# Fitting an antibody to an Escherichia fimbrial protein

A surface that mixes aromatic rings with charges poses a chemical problem. Burying the rings is favorable, but every charge buried with them loses water and needs a new polar partner. Our target, a fimbrial protein from Escherichia, presents such a surface.

Target sequence: MLSKKNAIIPTTGISEYAFWCIIELCSVRSDKVIKALYEYMVLKHSRNVSCNNNGVSNGYFGCCLAKVEHVIRIVEELLSHHNGAAKKEDLAVIEK

The binder is an antibody Fv, which starts as: VH: EVQLVESGGGLVKPGGSLKLSCAASGFSFDIYYMSWVRQTPEKRLEWVAMIAGLSKDTYYPDSVKGRFTISRDNAKNTLYLQMSSLRSEDTAMYYCARLNPPFAFGYWGQGTLVTVSA VL: DIQMTQSPASQSASLGESVTITCLASQTISSYLAWYQQKPGKSPQLLIYAASNLADGVPSRFSGSGSGTKFSFKISSLQAEDFVSYYCQQYYTTTTTFGGGTKLEIK

Predicted complex (target, then binder):
């Protein structure tokens, strides 16, 4: 897969805004697992701490995190493709 | 179950101030973006303020910027709207809303009425 | 700011009919559009997000479509409780804006 390139969107240490965009894309709805994912991805708590703090099993958290990571990788692929196309065509517009 | 209960509305004279509160329960309040939305007597809906969860970054439309301040106390699960320099056009029902990710308003309170009149 | 032009402002219809409400955005908002129902004396309630996704618990007679600048909201087989007000909202920008509303009245 594409995991070894420079990540544009890290799986931990992401902004609060980016986190919520990703959650919307994944359609995760459980309040407990959303809070656990927030602690892991935004606050950079360990997986065990994030699950324990929120009463979420490690297995369930892992399933949800896998969905999140898959979405992040697809978004990174789209951004990488877009940046390549934009680089070729956009120099005339950039004076902003 | 998600519940949002506004309070603090009332009658105020132009130029006056008022602080609204919204008590939240049934969800992990501290991580969600929260917003105030008002409905005018003409039934128009207008967004008036938004605040991020833990960062507490705030956002306002130009119509209220400098006059309204949104804030939150995550320990008390309470959202606030401090309004100052009130004008007659600020008369509205004020709703507390939680953003359903990322930015639609998935949950609304019952509203609290603010009337600005001489 | 992105202006949302909602039409019609009011609409009469009979039970069992279908109605369509439209919202036009002053610039593209991709699919970042929501639809709300508001019953008299109550707060708005989310019906549809991302132009076409039904919120949890919303009956399938409600539907939405569109992208870019033109969006449609349809109610099939109107029920008595559907004769209330409806609003669209763009949330493409942080400065989110609403349409002017549509009041649906029973003939």
């Amino acid at each position: 897969m594409l995991s070894k390139k420079n990540a544009i969107i890290p799986t931990t240490g992401i902004s609060e805004y980016a986190f919520w965009c990703i959650i919307e894309l994944c359609s995760v709805r459980s309040d407990k697992v959303i809070k656990a994912l927030y602690e892991y991805m935004v606050l950079k708590h360990s997986r065990n701490v994030s699950c324990n703090n929120n009463g979420v099993s490690n297995g369930y958290f892992g399933c949800c995190l896998a969905k999140v990571e898959h979405v992040i990788r697809i978004v990174e692929e789209l951004l990488s493709h877009h940046n390549g196309a934009a680089k070729k065509e956009d120099l005339a517009v950039i004076e902003k | 179950e998600v519940q949002l209960v506004e309070s603090g509305g009332g009658l105020v004279k132009p130029g006056g101030s008022l602080k609204l509160s919204c008590a939240a329960s049934g969800f992990s309040f501290d991580i969600y973006y929260m917003s105030w939305v008002r409905q005018t007597p003409e039934k128009r809906l207008e967004w008036v303020a938004m605040i991020a969860g833990l960062s507490k970054d705030t956002y306002y439309p130009d119509s209220v910027k400098g006059r309204f301040t949104i804030s939150r106390d995550n320990a008390k699960n309470t959202l606030y709207l401090q309004m100052s320099s009130l004008r007659s056009e600020d008369t509205a029902m004020y709703y507390c809303a939680r953003l359903n990710p990322p930015f639609a308003f998935g949950y609304w309170g019952q509203g609290t009425l603010v009337t600005v009149s001489a | 700011d992105i202006q949302m032009t909602q039409s019609p402002a009011s609409q009469s219809a009979s039970l069992g009919e279908s109605v369509t409400i439209t919202c036009l955005a002053s610039q593209t908002i991709s699919s970042y559009l929501a639809w709300y129902q508001q019953k008299p004396g109550k707060s708005p309630q989310l019906l549809i997000y991302a132009a076409s996704n039904l919120a949890d618990g919303v009956p399938s007679r409600f539907s939405g479509s569109g992208s870019g600048t033109k969006f449609s909201f349809k109610i099939s087989s109107l029920q008595a409780e559907d004769f209330v007000s409806y609003y669209c909202q763009q949330y493409y920008t942080t400065t989110t804006t609403f349409g002017g509303g549509t009041k649906l009245e029973i003939k």

Binder residues carry H: or L: for the heavy or light chain, numbered sequentially along each; unprefixed residues are the target's. The mostly helical site sets Y17, W20, I34, Y38 and L43 among the charges of E16, E24, D31 and K35.

All structures and binding outcomes here come from computation, not experiment. Each round modifies the best design so far, called the parent.

## Round 1: H:Y33→N + H:A52→P

H:Y33 rests against E16 and W20, while H:A52 grazes E16. With these changes, the predicted complex is far weaker, and the parent stays. No reliable pose emerges. Losing the ring or constraining the backbone with proline could each be responsible.

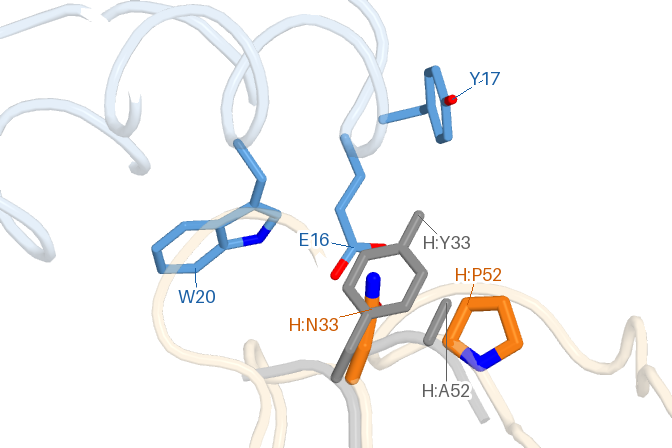
H:Y33→N + H:A52→P near E16, Y17 and W20, with old side chains gray, new ones orange and target residues blue. Here and below, any dashes link polar atoms that lie close in one sampled model; the text follows the consensus of the predictions, so the two can differ.

## Round 2: H:L54→H + H:P102→L

H:L54 packs against Y38 and L43 and makes a backbone hydrogen bond to E16; H:P102 lies against E24. Judged against the parent, the variant's modelled hold is firmer, so both changes carry forward.

H:H54 keeps the old contacts and adds a backbone hydrogen bond to Y38, while H:L102 meets Y17 and W20. Extra hydrogen bonding and better coverage of the rings may both contribute.

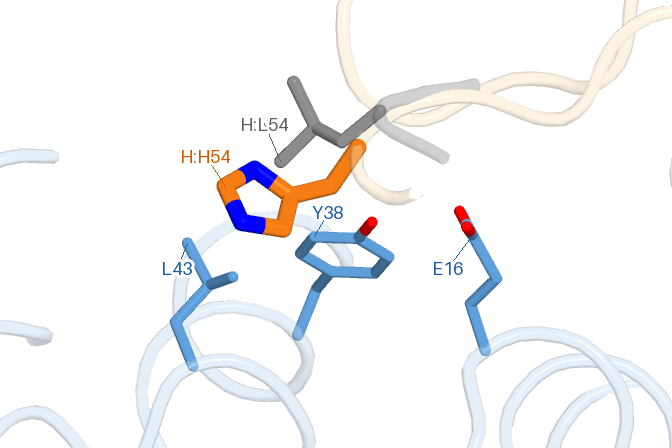
H:L54→H beside E16, Y38 and L43.

## Round 3: H:S28→A + H:Y33→D

H:S28 hydrogen-bonds to D31 and touches K35; H:Y33 covers E16 and W20. The predicted effect on binding is strongly negative, and the parent stands. The pose is uncertain, but alanine lacks serine's hydroxyl, and aspartate could be repelled by E16.

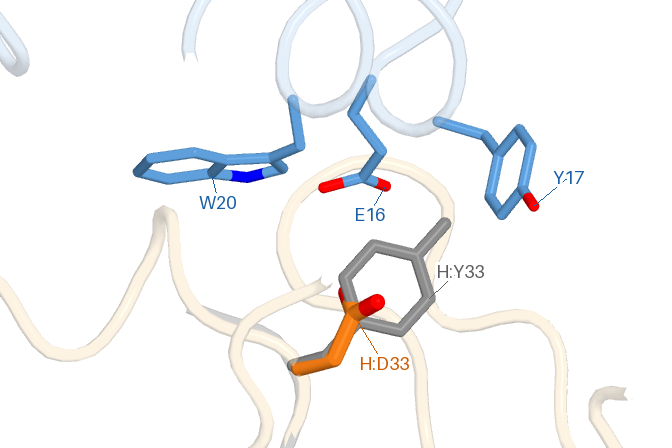
H:Y33→D overlaid on the parent's pose, near E16, Y17 and W20.

## Round 4: H:S28→T + H:I31→Y

H:S28 is D31's partner. H:I31 nestles among W20, I34, K35 and Y38, with a backbone hydrogen bond to W20. The changes give a much weaker computed complex and are discarded. The model cannot place this variant confidently. Threonine keeps a hydroxyl, so crowding by tyrosine is the more tempting, though unproven, explanation.

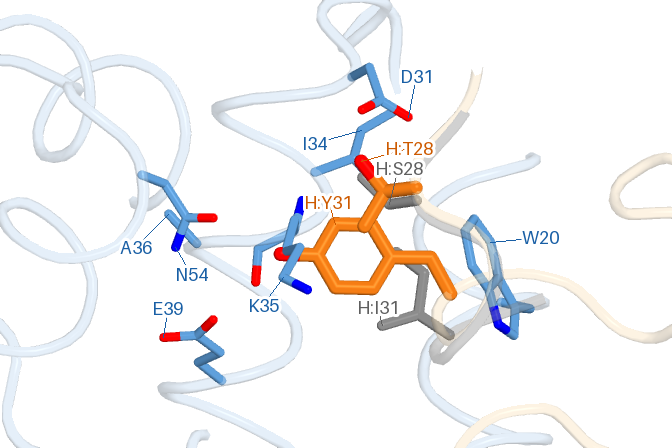
H:S28→T + H:I31→Y overlaid on the parent's pose, near W20, D31, I34 and K35.

## Round 5: H:Y33→F + H:S55→G

H:Y33 packs against E16 and W20, and H:S55 hydrogen-bonds to E16 through both backbone and side chain. The variant's predicted grip is far looser, so the parent remains. No dependable pose results. Each change removes a hydroxyl, but only serine's was bonding to the target, making it the likelier loss.

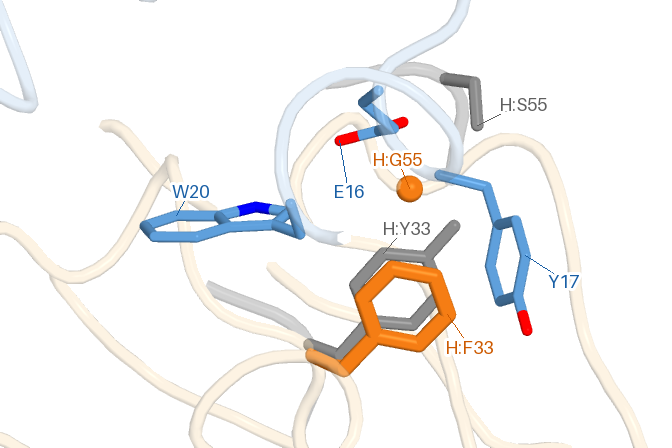
H:Y33→F + H:S55→G overlaid on the parent's pose, near E16, Y17 and W20.

## Round 6: H:Y32→H + H:K56→V

H:Y32 leans on W20 and hydrogen-bonds to D31; H:K56 has no lasting target contact. The computed effect is sharply negative, and neither change is kept. The binding geometry is unresolved. Histidine may be too short to serve both partners, though valine could also disturb its own loop.

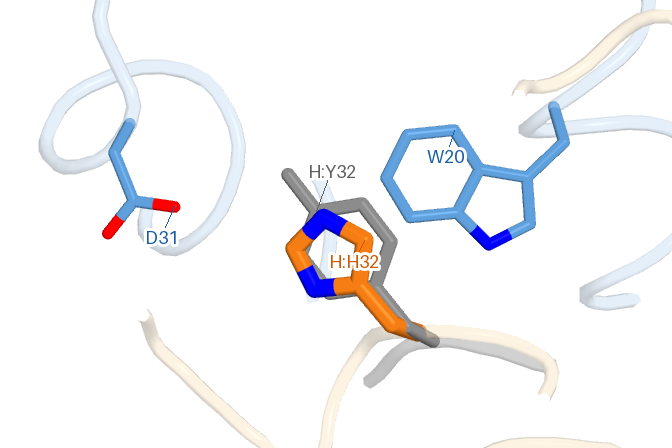
H:Y32→H overlaid on the parent's pose, near W20 and D31.

## Round 7: H:G53→H + H:N100→D

H:G53 makes a backbone hydrogen bond to E16, while H:N100 touches nothing on the target consistently. With this pair, the modelled complex is far weaker, and the parent is retained. No pose is trustworthy. Histidine may not fit where glycine approaches E16, and aspartate adds negative charge near an already acidic site.

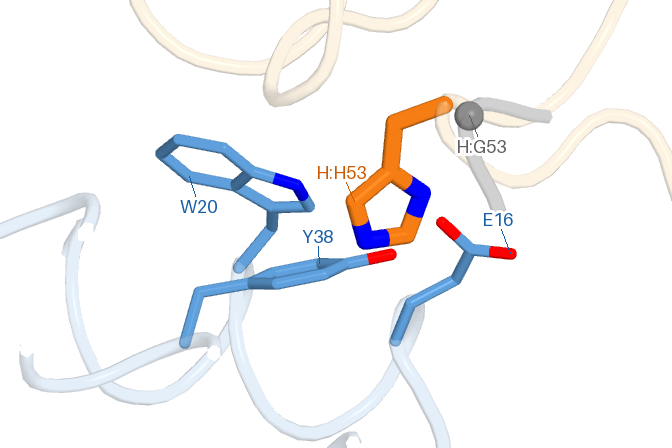
H:G53→H overlaid on the parent's pose, near E16, W20 and Y38.

## Round 8: H:S28→Q + H:H54→N

H:S28 engages D31 and K35, while H:H54 engages E16, Y38 and L43. The variant's expected hold is looser than the parent's, and it is set aside.

The antibody adopts a different pose, with H:Q28 against Y17 and H:N54 just brushing E24 and R29. The original residues may help fix its orientation.

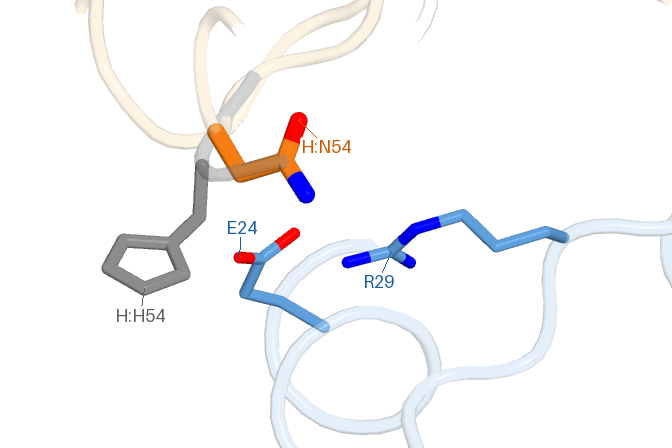
H:H54→N with the two designs superimposed, near E24 and R29.

## Round 9: H:Y33→W + H:S55→G

H:Y33 sits on E16 and W20, and H:S55 hydrogen-bonds to E16. The modelled effect is heavily negative, leaving the parent in place. Again there is no credible pose. Sharing H:S55→G with round 5 casts suspicion on that change, although tryptophan's bulk could also matter.

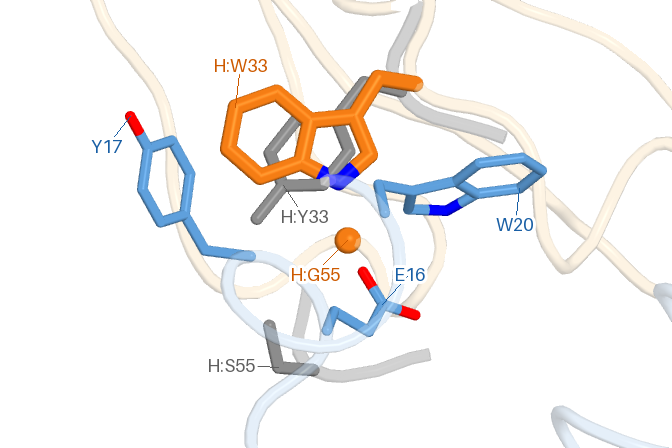
H:Y33→W + H:S55→G near E16, Y17 and W20.

## Round 10: H:I31→M + H:F103→N

H:I31 fills the space among W20, I34, K35 and Y38; H:F103 has no persistent target contact in this parent. The predicted complex becomes much weaker, and both changes are dropped. The placement is uncertain. Flexible methionine may fit less well than branched isoleucine, or phenylalanine may support its loop.

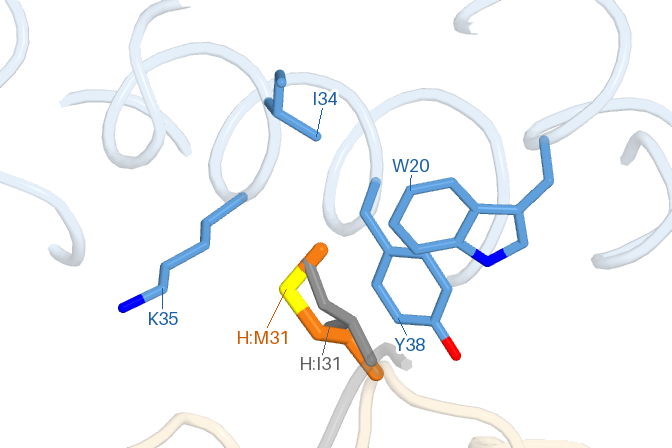
H:I31→M among W20, I34, K35 and Y38.

## Round 11: H:A52→G + H:P101→Y

H:A52 grazes E16, and H:P101 packs against W20. The variant's computed hold is firmer, and it becomes the parent.

H:G52 still only skims E16, and H:Y101 makes glancing contact with E24. These contacts do not explain the gain; greater loop freedom is one possibility.

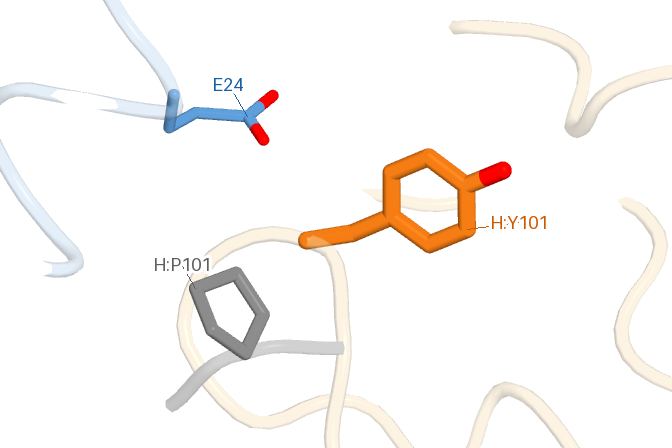
H:P101→Y with the two designs superimposed, near E24.

## Round 12: H:I31→F + H:G52→Q

H:I31 is surrounded by W20, I34, K35 and Y38, while H:G52 lightly touches E16. The expected effect on binding is severely negative, so the parent stays. No convincing pose is found. Both replacements are larger, suggesting crowding at one or both positions.

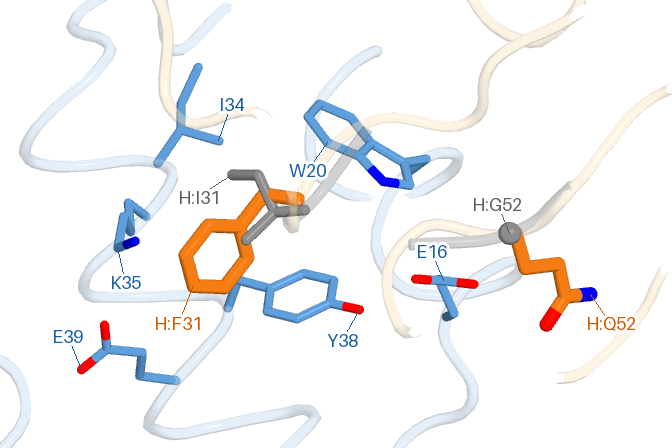
H:I31→F + H:G52→Q overlaid on the parent's pose, near E16, W20, K35 and Y38.

## Round 13: H:Y33→F + H:H54→E

H:Y33 contacts E16 and W20; H:H54 packs against Y38 and L43, with backbone hydrogen bonds to E16 and Y38. With these changes, the predicted complex is weaker, and the parent is kept.

Both new residues preserve those contacts, so the cost may be electrostatic, with glutamate close to E16. Phenylalanine is compatible with the pose here, which further implicates H:S55→G in round 5, although the parent differs.

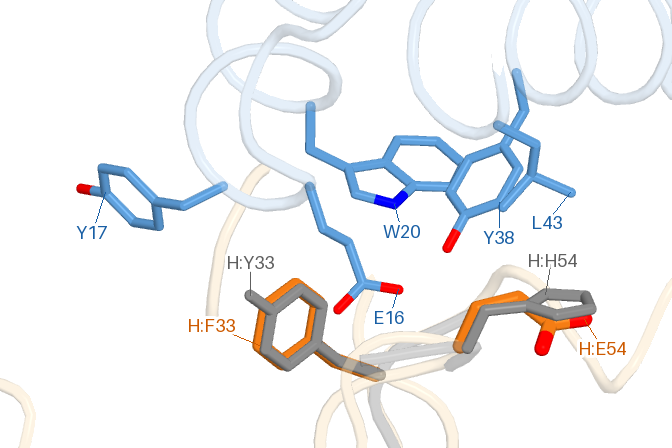
H:Y33→F + H:H54→E near E16, W20, Y38 and L43.

## Round 14: H:N100→R + L:Y32→R

Neither H:N100 nor L:Y32 contacts the target steadily. Against the parent, the variant's modelled grip is firmer, and both changes carry forward.

H:R100 packs against W20 and forms a salt bridge with E24, while L:R32 hydrogen-bonds to Y17. Arginine suits a mixed surface because it can lie along a ring while pairing with a carboxylate. Either arginine, or both, may supply the gain.

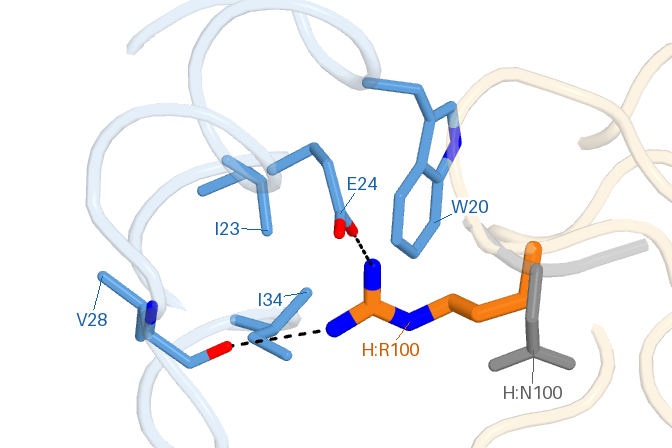
H:N100→R near W20, I23 and E24.

## Round 15: H:D30→N + H:I31→L

H:D30 forms a salt bridge with K35, and H:I31 packs among W20, I34, K35 and Y38. The computed effect is strongly negative, and the parent stands.

H:N30 loses the salt bridge and only grazes E16 and Y38. H:L31 keeps the backbone bond to W20 but packs against just K35 and Y38, and H:S28 loses its hydrogen bond to D31. Small changes in charge and shape seem to loosen this whole loop's fit.

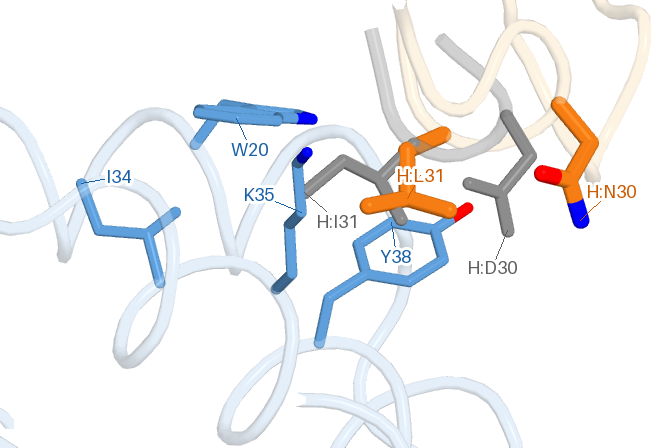
H:D30→N + H:I31→L near W20, I34, K35 and Y38.

## The resulting design

The best design comes from round 14 and carries H:A52→G + H:L54→H + H:N100→R + H:P101→Y + H:P102→L + L:Y32→R. Its interface is confidently modelled, and its predicted binding is far better than at the start.

Final sequence: VH: EVQLVESGGGLVKPGGSLKLSCAASGFSFDIYYMSWVRQTPEKRLEWVAMIGGHSKDTYYPDSVKGRFTISRDNAKNTLYLQMSSLRSEDTAMYYCARLRYLFAFGYWGQGTLVTVSA VL: DIQMTQSPASQSASLGESVTITCLASQTISSRLAWYQQKPGKSPQLLIYAASNLADGVPSRFSGSGSGTKFSFKISSLQAEDFVSYYCQQYYTTTTTFGGGTKLEIK

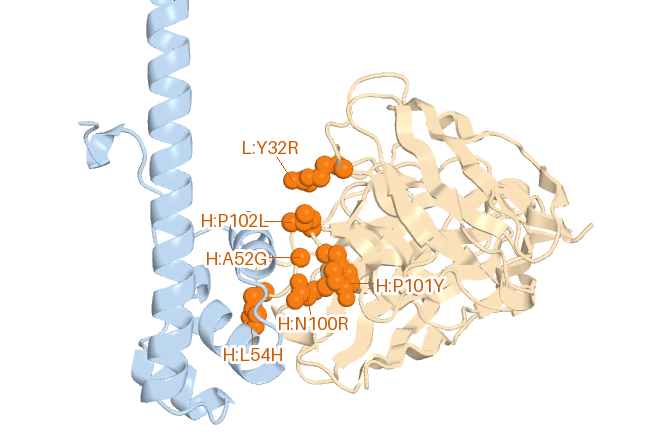
The final complex, with target pale blue, binder pale orange and changed side chains as orange spheres.

## What this target wants

Because changes came in pairs, preferences at single positions remain inferences. The predictions favor an intact first heavy-chain loop: a small hydroxyl at H:28 for D31, a carboxylate at H:30 for K35, isoleucine at H:31 among W20, I34 and Y38, and tyrosines at H:32 and H:33 against W20.

Around E16, they favor small residues at H:52, glycine at H:53 and serine at H:55, with histidine at H:54 reaching Y38 and L43. Arginines at H:100 and L:32 supply partners for E24 and Y17. In the final model, H:L102 lies against E24 and H:F103 covers Y17 and W20, while H:Y101 has no clear contact role.

The predictions argue against reshaping H:31, adding bulk at H:52 or H:53, placing acids near E16 or E24, and removing the polar partners of E16, D31 and K35.